# Nanobody mutants against an SCP domain-containing protein

The target is an SCP domain-containing protein from Eumetazoa.

Target sequence: MLAAHNSYRARHCAQPLQLDDTLCRSAQDYAQKLASTNQFSHSGTKGVGENLYKAWSSTTIKINGATAVTSWYNEIKDYNFNNGGFSMKTGHFTQVVWRNTKKLGVGVAYADEGRTVYVVAQYSPPGNYQGQYQANVRPQGSC

Starting nanobody, numbered sequentially along the chain: DVQLVESGGGLVQPGGSLRLSCAASESISDIYYLAWYRQGPGEQRELVAVINFSGGTDYADSVKGRFTISRDNAKNMVYLLMSNLRPEDTAVYYCNRGYGGPWGQGTQVTVSS

Predicted starting complex, target first:
């Protein structure tokens, strides 16, 4: 997950993230809560940005370390770099590449006998500040 | 765990206005994402409006220009101001932290002449 974030961030002139132990513990604890309850919602964790990913299969789910990040990043197809802002269609992408975000925490948990996976990413400082998109979400290759 | 309780529903005539409230059991000032959903008779639940921690908003196409989501961090409240209501806005309205849950009891809005 970290390597995938930093690959996408490099395309958008954002510095690499660093894993943070406190954010990783928080993200992992929340991933386990999602798996135990099957209630897919934001954590309410204060002062962090958060991307969530859920997948299921009729058999044992298989994902790799980039699967969730690529799903979030692919929202780029709906993002207008010339008129950037918050949208329910692009909010995961903008957090992945948010230039002012420095730290990442990651958590992964499984439910339904391995048929469901929950992935949690937490970010500090949070992205998606209204009014800050032009400075923080840069077009590919603009550096 | 934050509790979110919906209120403010009622009967209103077409073209009327109504403000729904969502009361939180604790501070919402840094909660990343808050949303209103609705479910009409015999329909699936649908996302209506979202507001993020910094005041960024987005809306379903069916309600753009008519509904306004807002938050009052001092009162731990989220609001949905609904204007120019139509019979198709008749639904139970739910407030939560997004991604489709958890679901409370909701508040009924009925638009009828």
């Amino acid at each position: 997950m970290l390597a995938a974030h930093n690959s996408y961030r490099a395309r958008h002139c954002a510095q690499p993230l660093q894993l943070d132990d406190t954010l990783c513990r928080s993200a992992q604890d929340y991933a386990q809560k999602l798996a135990s309850t099957n209630q897919f919602s934001h954590s309410g964790t204060k002062g962090v940005g958060e991307n969530l990913y859920k997948a299921w299969s009729s058999t044992t789910i298989k994902i790799n370390g980039a699967t969730a990040v690529t799903s979030w990043y692919n929202e780029i197809k709906d993002y207008n770099f010339n008129n950037g802002g918050f949208s329910m269609k692009t909010g995961h992408f903008t957090q992945v590449v948010w230039r002012n975000t420095k730290k990442l925490g990651v958590g992964v948990a499984y439910a339904d006998e391995g048929r469901t996976v929950y992935v949690v990413a937490q970010y500090s400082p949070p992205g998606n500040y209204q009014g800050q998109y032009q400075a923080n979400v840069r077009p590919q290759g603009s550096c | 765990d934050v509790q979110l309780v919906e209120s403010g529903g009622g009967l209103v005539q077409p073209g009327g206005s109504l403000r729904l409230s969502c009361a939180a059991s604790e501070s919402i000032s840094d909660i990343y994402y808050l949303a209103w959903y609705r479910q009409g008779p015999g329909e699936q639940r649908e996302l209506v409006a979202v507001i993020n921690f910094s005041g960024g908003t987005d809306y379903a196409d069916s309600v753009k220009g008519r509904f306004t989501i807002s938050r009052d961090n001092a009162k731990n409240m989220v609001y949905l101001l609904m204007s120019n209501l139509r019979p198709e806005d008749t639904a139970v309205y739910y407030c939560n932290r997004g991604y489709g849950g958890p679901w409370g009891q909701g508040t009924q809005v009925t638009v009828s002449s």

All structures and changes in binding described here are computed predictions, not measurements.

## CDR2 and the target loops

Replacement of binder phenylalanine 53 to tryptophan reduces predicted binding. In the parent, Phe53 lies against the target loop of Pro126, Gly127, Asn128 and Tyr129. The mutant cannot be placed reliably, so a poor fit of the larger ring is only an inference.

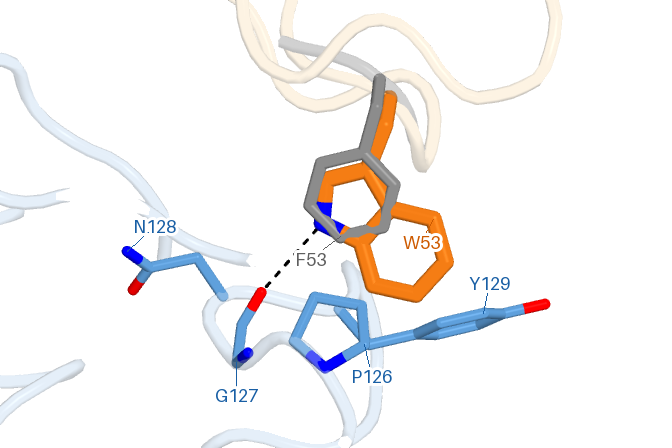
Phenylalanine 53 (gray) to tryptophan (orange), with target Pro126, Gly127, Asn128 and Tyr129 in blue. Only one of the repeated predictions is pictured each time, with dashes for its possible hydrogen bonds; the text counts only contacts that most of the models share.

Predicted binding is much weaker for phenylalanine 53 to valine. No dependable structure emerges, but a short, branched side chain probably cannot cover the loop as the ring does.

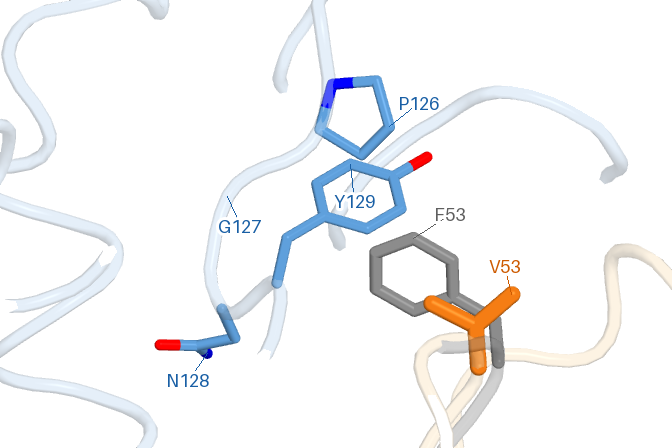
Phenylalanine 53 to valine, beside target Pro126 through Tyr129.

Phenylalanine 53 to tyrosine improves predicted binding, and this mutant becomes the parent. The ring still rests on target Pro126, Gly127 and Tyr129, and the residue now hydrogen-bonds to the backbone of Pro126 and Gly127. The added hydroxyl appears to satisfy exposed peptide groups while preserving most of the aromatic packing.

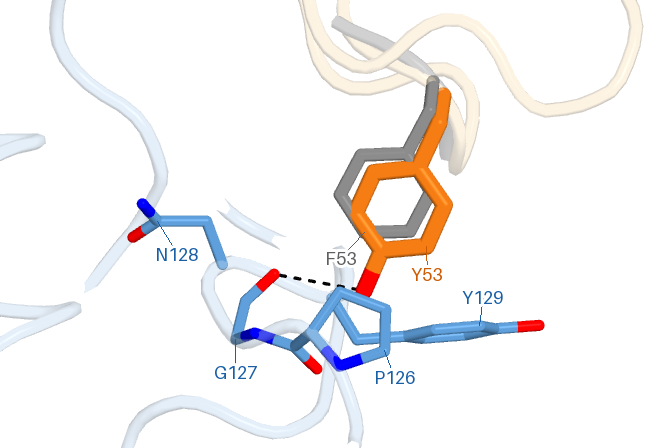
Phenylalanine 53 to tyrosine, beside target Pro126 through Tyr129.

The calculation disfavors valine 50 to isoleucine. Both side chains touch target Phe86 and Met88, but in the mutant binder Asn52 leaves Phe86, and binder Tyr99 loses its contact with target Ser41 and its hydrogen bond to the Leu52 backbone. The extra carbon may shift how the nanobody sits.

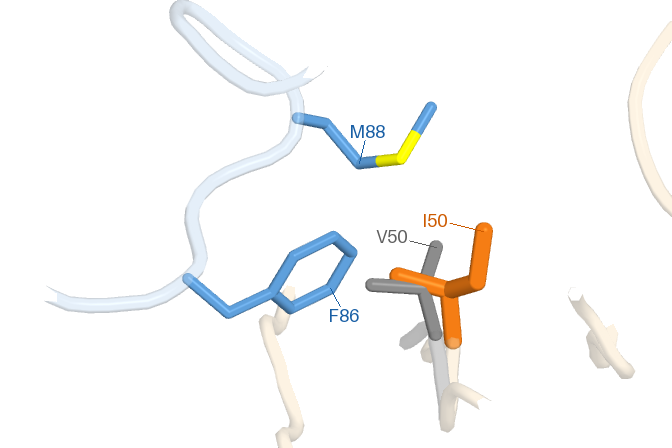
Valine 50 to isoleucine, with target Phe86 and Met88.

## Around target His42

With tyrosine 32 to arginine, in CDR1, predicted binding is greatly reduced. The parent's tyrosine lies against target His42, Gly49 and Glu50 and hydrogen-bonds to Gln95 and Asn128. The mutant's pose is uncertain, but a flexible cation seems a poor substitute for the ring, even near a glutamate.

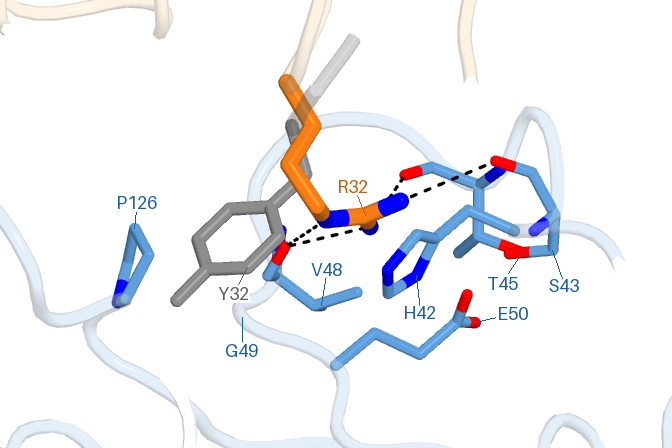
Tyrosine 32 to arginine, with target His42, Gly49, Glu50 and their neighbors.

Tyrosine 33 to tryptophan gives stronger predicted binding and is carried forward with Tyr53 as the new parent. The indole keeps the contacts with target His42 and Phe86 and also reaches Gly91 and His92, suggesting that it fills space the smaller ring leaves open. Elsewhere, binder Tyr32 gains a hydrogen bond to the target Gly127 backbone, and binder Arg97 to target Ser41. Binder Asp30 now bonds to the target Gly47 backbone through its side chain instead of its main chain.

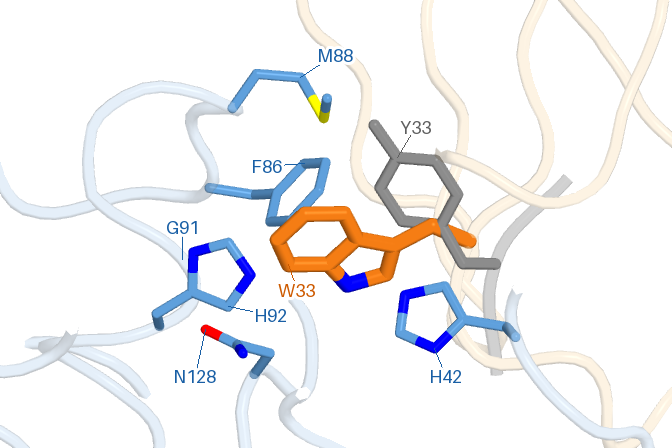
Tyrosine 33 to tryptophan, with target His42, Phe86, Gly91 and His92.

In CDR3, tyrosine 99 to threonine weakens predicted binding. Tyr99 contacts target Phe40, Ser41, His42, Leu52 and His92, and hydrogen-bonds to His92. Threonine still touches Phe40 and His42 and bonds to the backbone of Phe40 and Ser41, which apparently does not make up for losing Leu52 and His92.

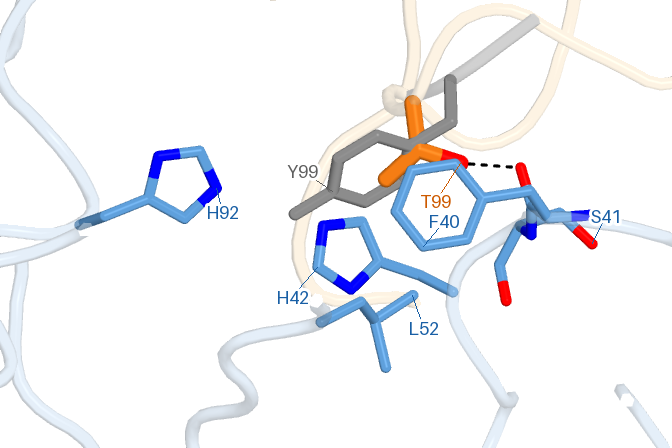
Tyrosine 99 to threonine, with target Phe40, Ser41, His42, Leu52 and His92.

## Aspartates facing target Lys46 and Ser87

Predicted binding is essentially unchanged by aspartate 30 to asparagine, and the parent keeps Asp30. Asparagine retains the contact with target Lys46, adds Thr45 and gives up the hydrogen bond to the Gly47 backbone. A negative charge seems dispensable here, despite the neighboring lysine.

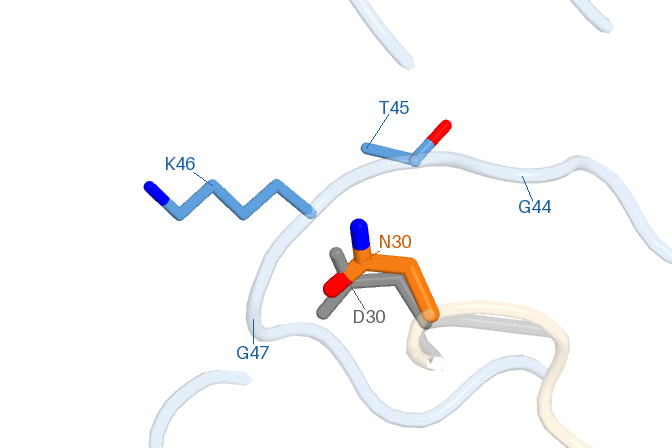
Aspartate 30 to asparagine, with target Gly44 through Gly47.

Aspartate 58 to threonine is strongly disfavored by the calculation. This CDR2 aspartate sits against target Ser87 and hydrogen-bonds to it and to the Met88 backbone. The mutant has no trustworthy pose, but threonine plausibly lacks the reach and acceptor geometry of the carboxylate.

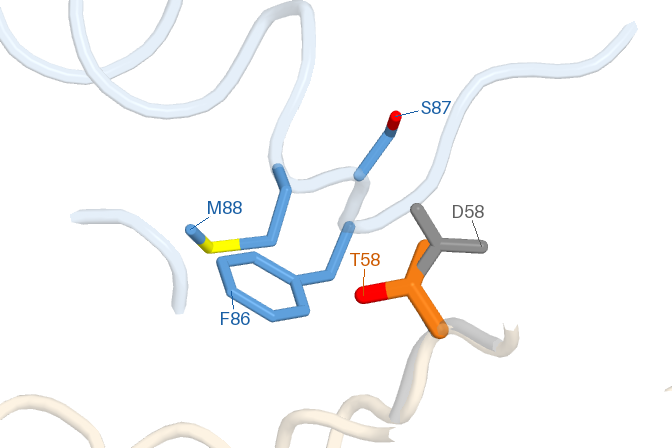
Aspartate 58 to threonine, laid onto the parent's pose beside target Phe86, Ser87 and Met88.

## Tyrosines near target Gly127

Tyrosine 32 to threonine reduces predicted binding. Threonine keeps only target His42, losing the packing on Gly49 and Glu50 and the hydrogen bonds to Gln95, Asn128 and the Gly127 backbone. Binder Trp33 also loses target His92, and binder Tyr53 its bond to target Pro126. New contacts from binder Ile31 and Tyr53 to target Gly44 and Gly49, respectively, seem insufficient to compensate.

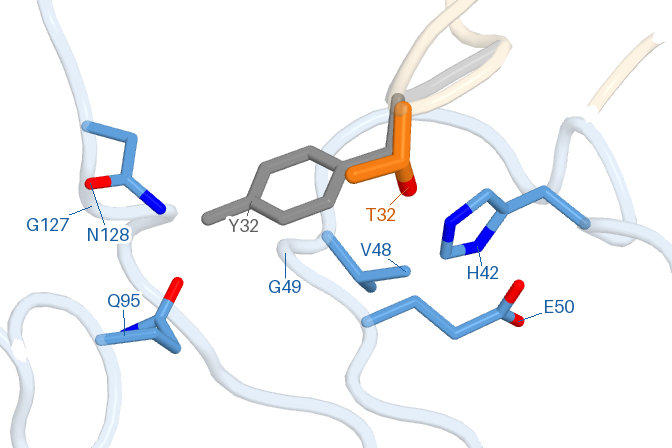
Tyrosine 32 to threonine, with target His42, Gly49, Glu50, Gln95, Gly127 and Asn128.

For tyrosine 53 to isoleucine, predicted binding is far weaker. Isoleucine has no hydroxyl for the backbone of target Pro126 and Gly127, and no flat face for Pro126 and Tyr129. Its placement is unresolved, but together with the valine mutant it suggests that hydrophobicity alone does not suit this loop.

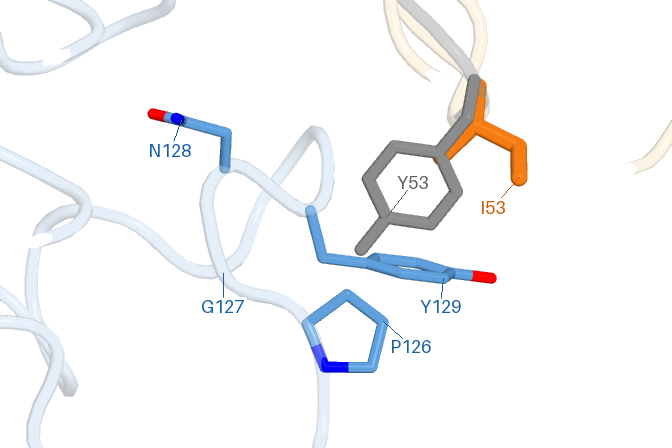
Tyrosine 53 to isoleucine, laid onto the parent's pose beside target Pro126 through Tyr129.

Tyrosine 32 to asparagine is disfavored by the calculation. Asparagine preserves contact with target His42, Gly49 and Glu50 and bonds to the backbone of Val48 and Glu50. However, the bonds to Gln95, Gly127 and Asn128 disappear, as does that between binder Tyr53 and target Pro126. Tyrosine's advantage may be that it spans both groups of target residues.

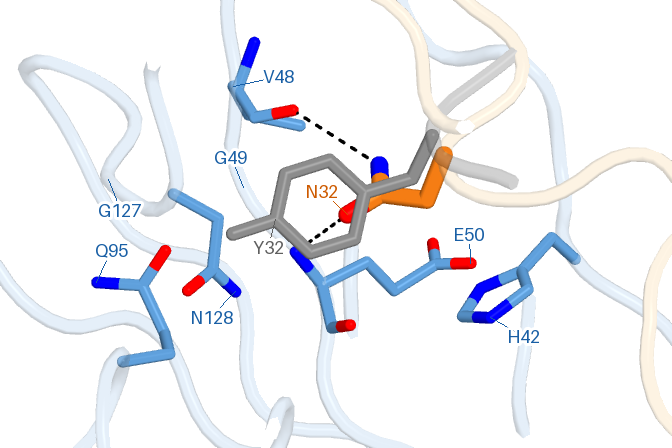
Tyrosine 32 to asparagine, with target His42, Val48, Glu50, Gln95 and Asn128.

## CDR3 and CDR2 at target Ser41 and Phe86

Arginine 97 to tyrosine sharply reduces predicted binding. Arg97 packs against target Ser41 and His42, with hydrogen bonds to Ser41 and the His42 backbone. Tyrosine touches His42 and Gly44 but makes none of these bonds, and binder Tyr32 loses its hold on target His42 and Gly127. The polar network around arginine probably helps seat this target loop.

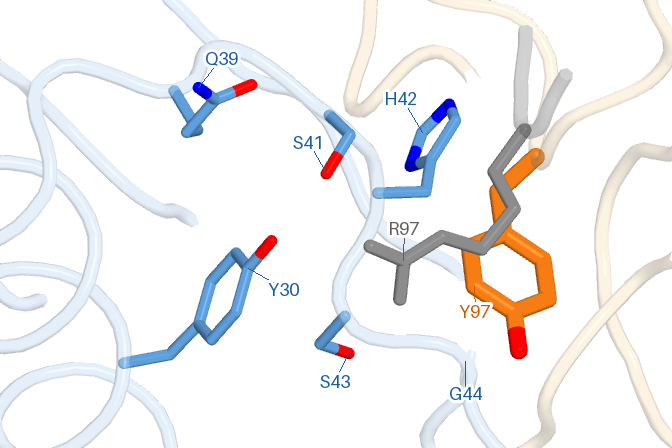
Arginine 97 to tyrosine, with target Ser41, His42, Ser43 and Gly44.

The calculation strongly disfavors glycine 56 to asparagine. Gly56 only grazes target Phe86 and Gln130, and the mutant yields no reliable complex, so the contacts do not explain the result. The CDR2 turn may need glycine's small size or backbone freedom.

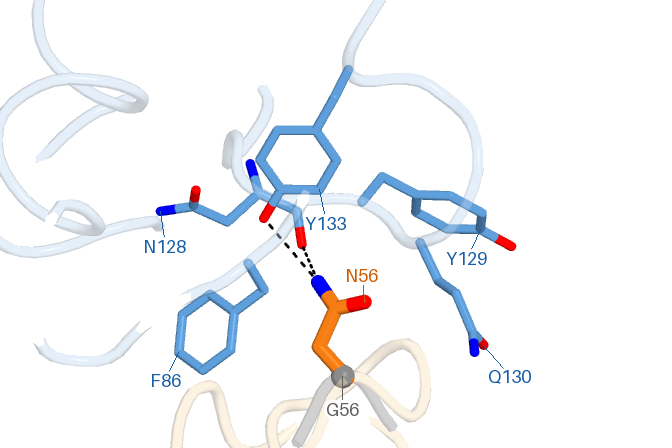
Glycine 56 to asparagine, with target Phe86, Gln130 and their neighbors.

Predicted binding is much reduced by asparagine 52 to glutamate. Binder Asn52 leans on target Phe86 and hydrogen-bonds to the Asn128 backbone. Glutamate is longer, charged and lacks a side-chain donor; without a credible pose, these possible causes cannot be separated.

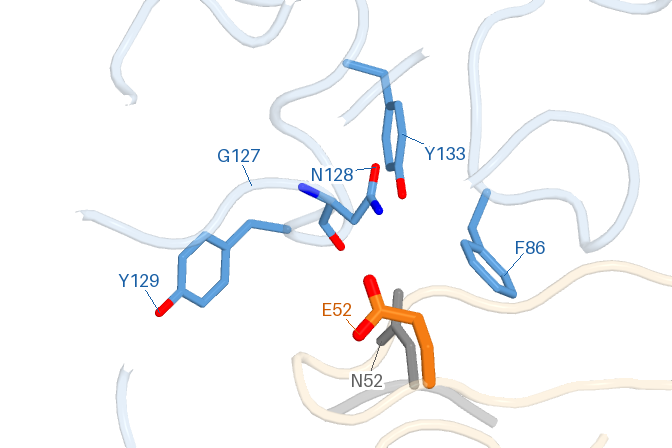
Asparagine 52 to glutamate, with target Phe86, Gly127, Asn128, Tyr129 and Tyr133.

Tyrosine 99 to asparagine makes predicted binding far weaker. Of the ring's target partners, only Phe40 remains. Binder Gly100 gains a main-chain bond to Phe40, but binder Tyr32 and Arg97 lose packing on target His42 and Ser41, respectively. As with threonine, a small polar residue appears unable to fill the site.

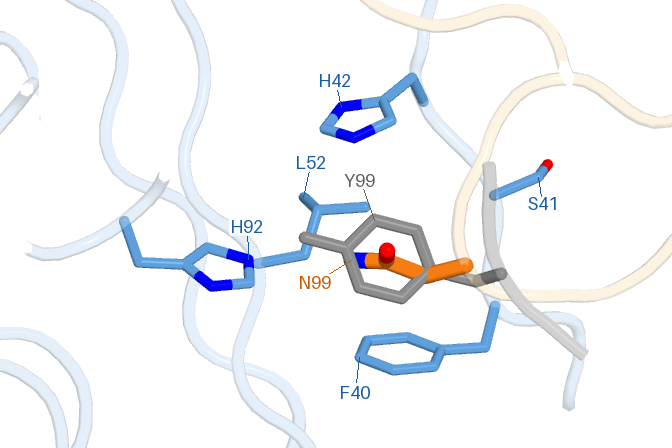
Tyrosine 99 to asparagine, with target Phe40, Ser41, His42, Leu52 and His92.

Asparagine 52 to histidine is heavily disfavored by the calculation. The mutant cannot be positioned with confidence. Histidine can donate a hydrogen bond, yet like glutamate it is larger than asparagine, which suggests limited room between target Phe86 and Asn128.

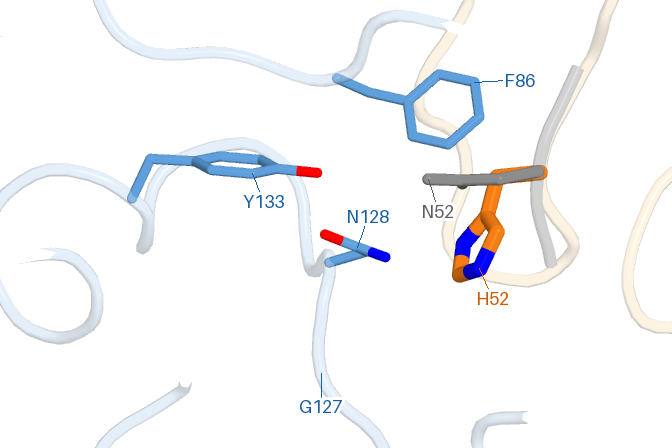
Asparagine 52 to histidine, with target Phe86, Gly127, Asn128 and Tyr133.

## The interface as a whole

The best design combines tyrosine 33 to tryptophan with phenylalanine 53 to tyrosine. Its predicted binding is much stronger than that of the starting nanobody, although confidence in the modelled interface is moderate.

Final sequence: DVQLVESGGGLVQPGGSLRLSCAASESISDIYWLAWYRQGPGEQRELVAVINYSGGTDYADSVKGRFTISRDNAKNMVYLLMSNLRPEDTAVYYCNRGYGGPWGQGTQVTVSS

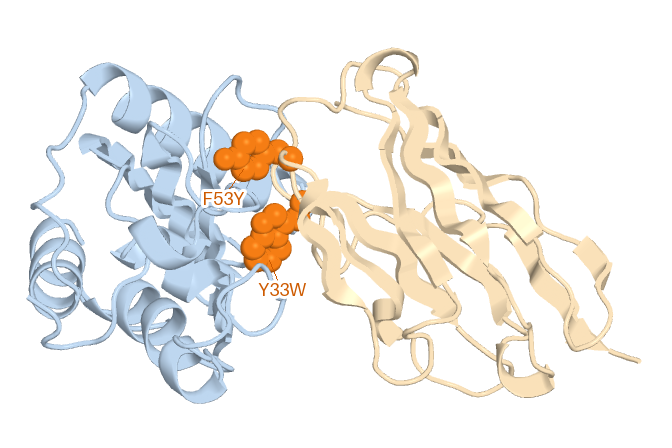
The final complex, with the target pale blue, the binder pale orange and the replaced side chains as orange spheres.

The predictions favor a binder with aromatic side chains around target His42: tyrosine at 32 to reach Gln95 and Asn128, tryptophan at 33 to cover Phe86, Gly91 and His92, and tyrosine at 99 to reach Leu52 and His92. At binder position 53 they favor tyrosine, which both packs against the target's Pro126 loop and bonds to its backbone. Binder Asn52, Asp58 and Arg97 supply further hydrogen bonds to the target backbone and are best retained, whereas position 30 accepts aspartate or asparagine.

The calculation argues against non-aromatic replacements at binder positions 32, 53 and 99, tryptophan at 53, and added bulk at 50, 52 and 56. Among the mutants examined, a larger side chain is favored only where it extends an existing aromatic contact with new packing or hydrogen bonds.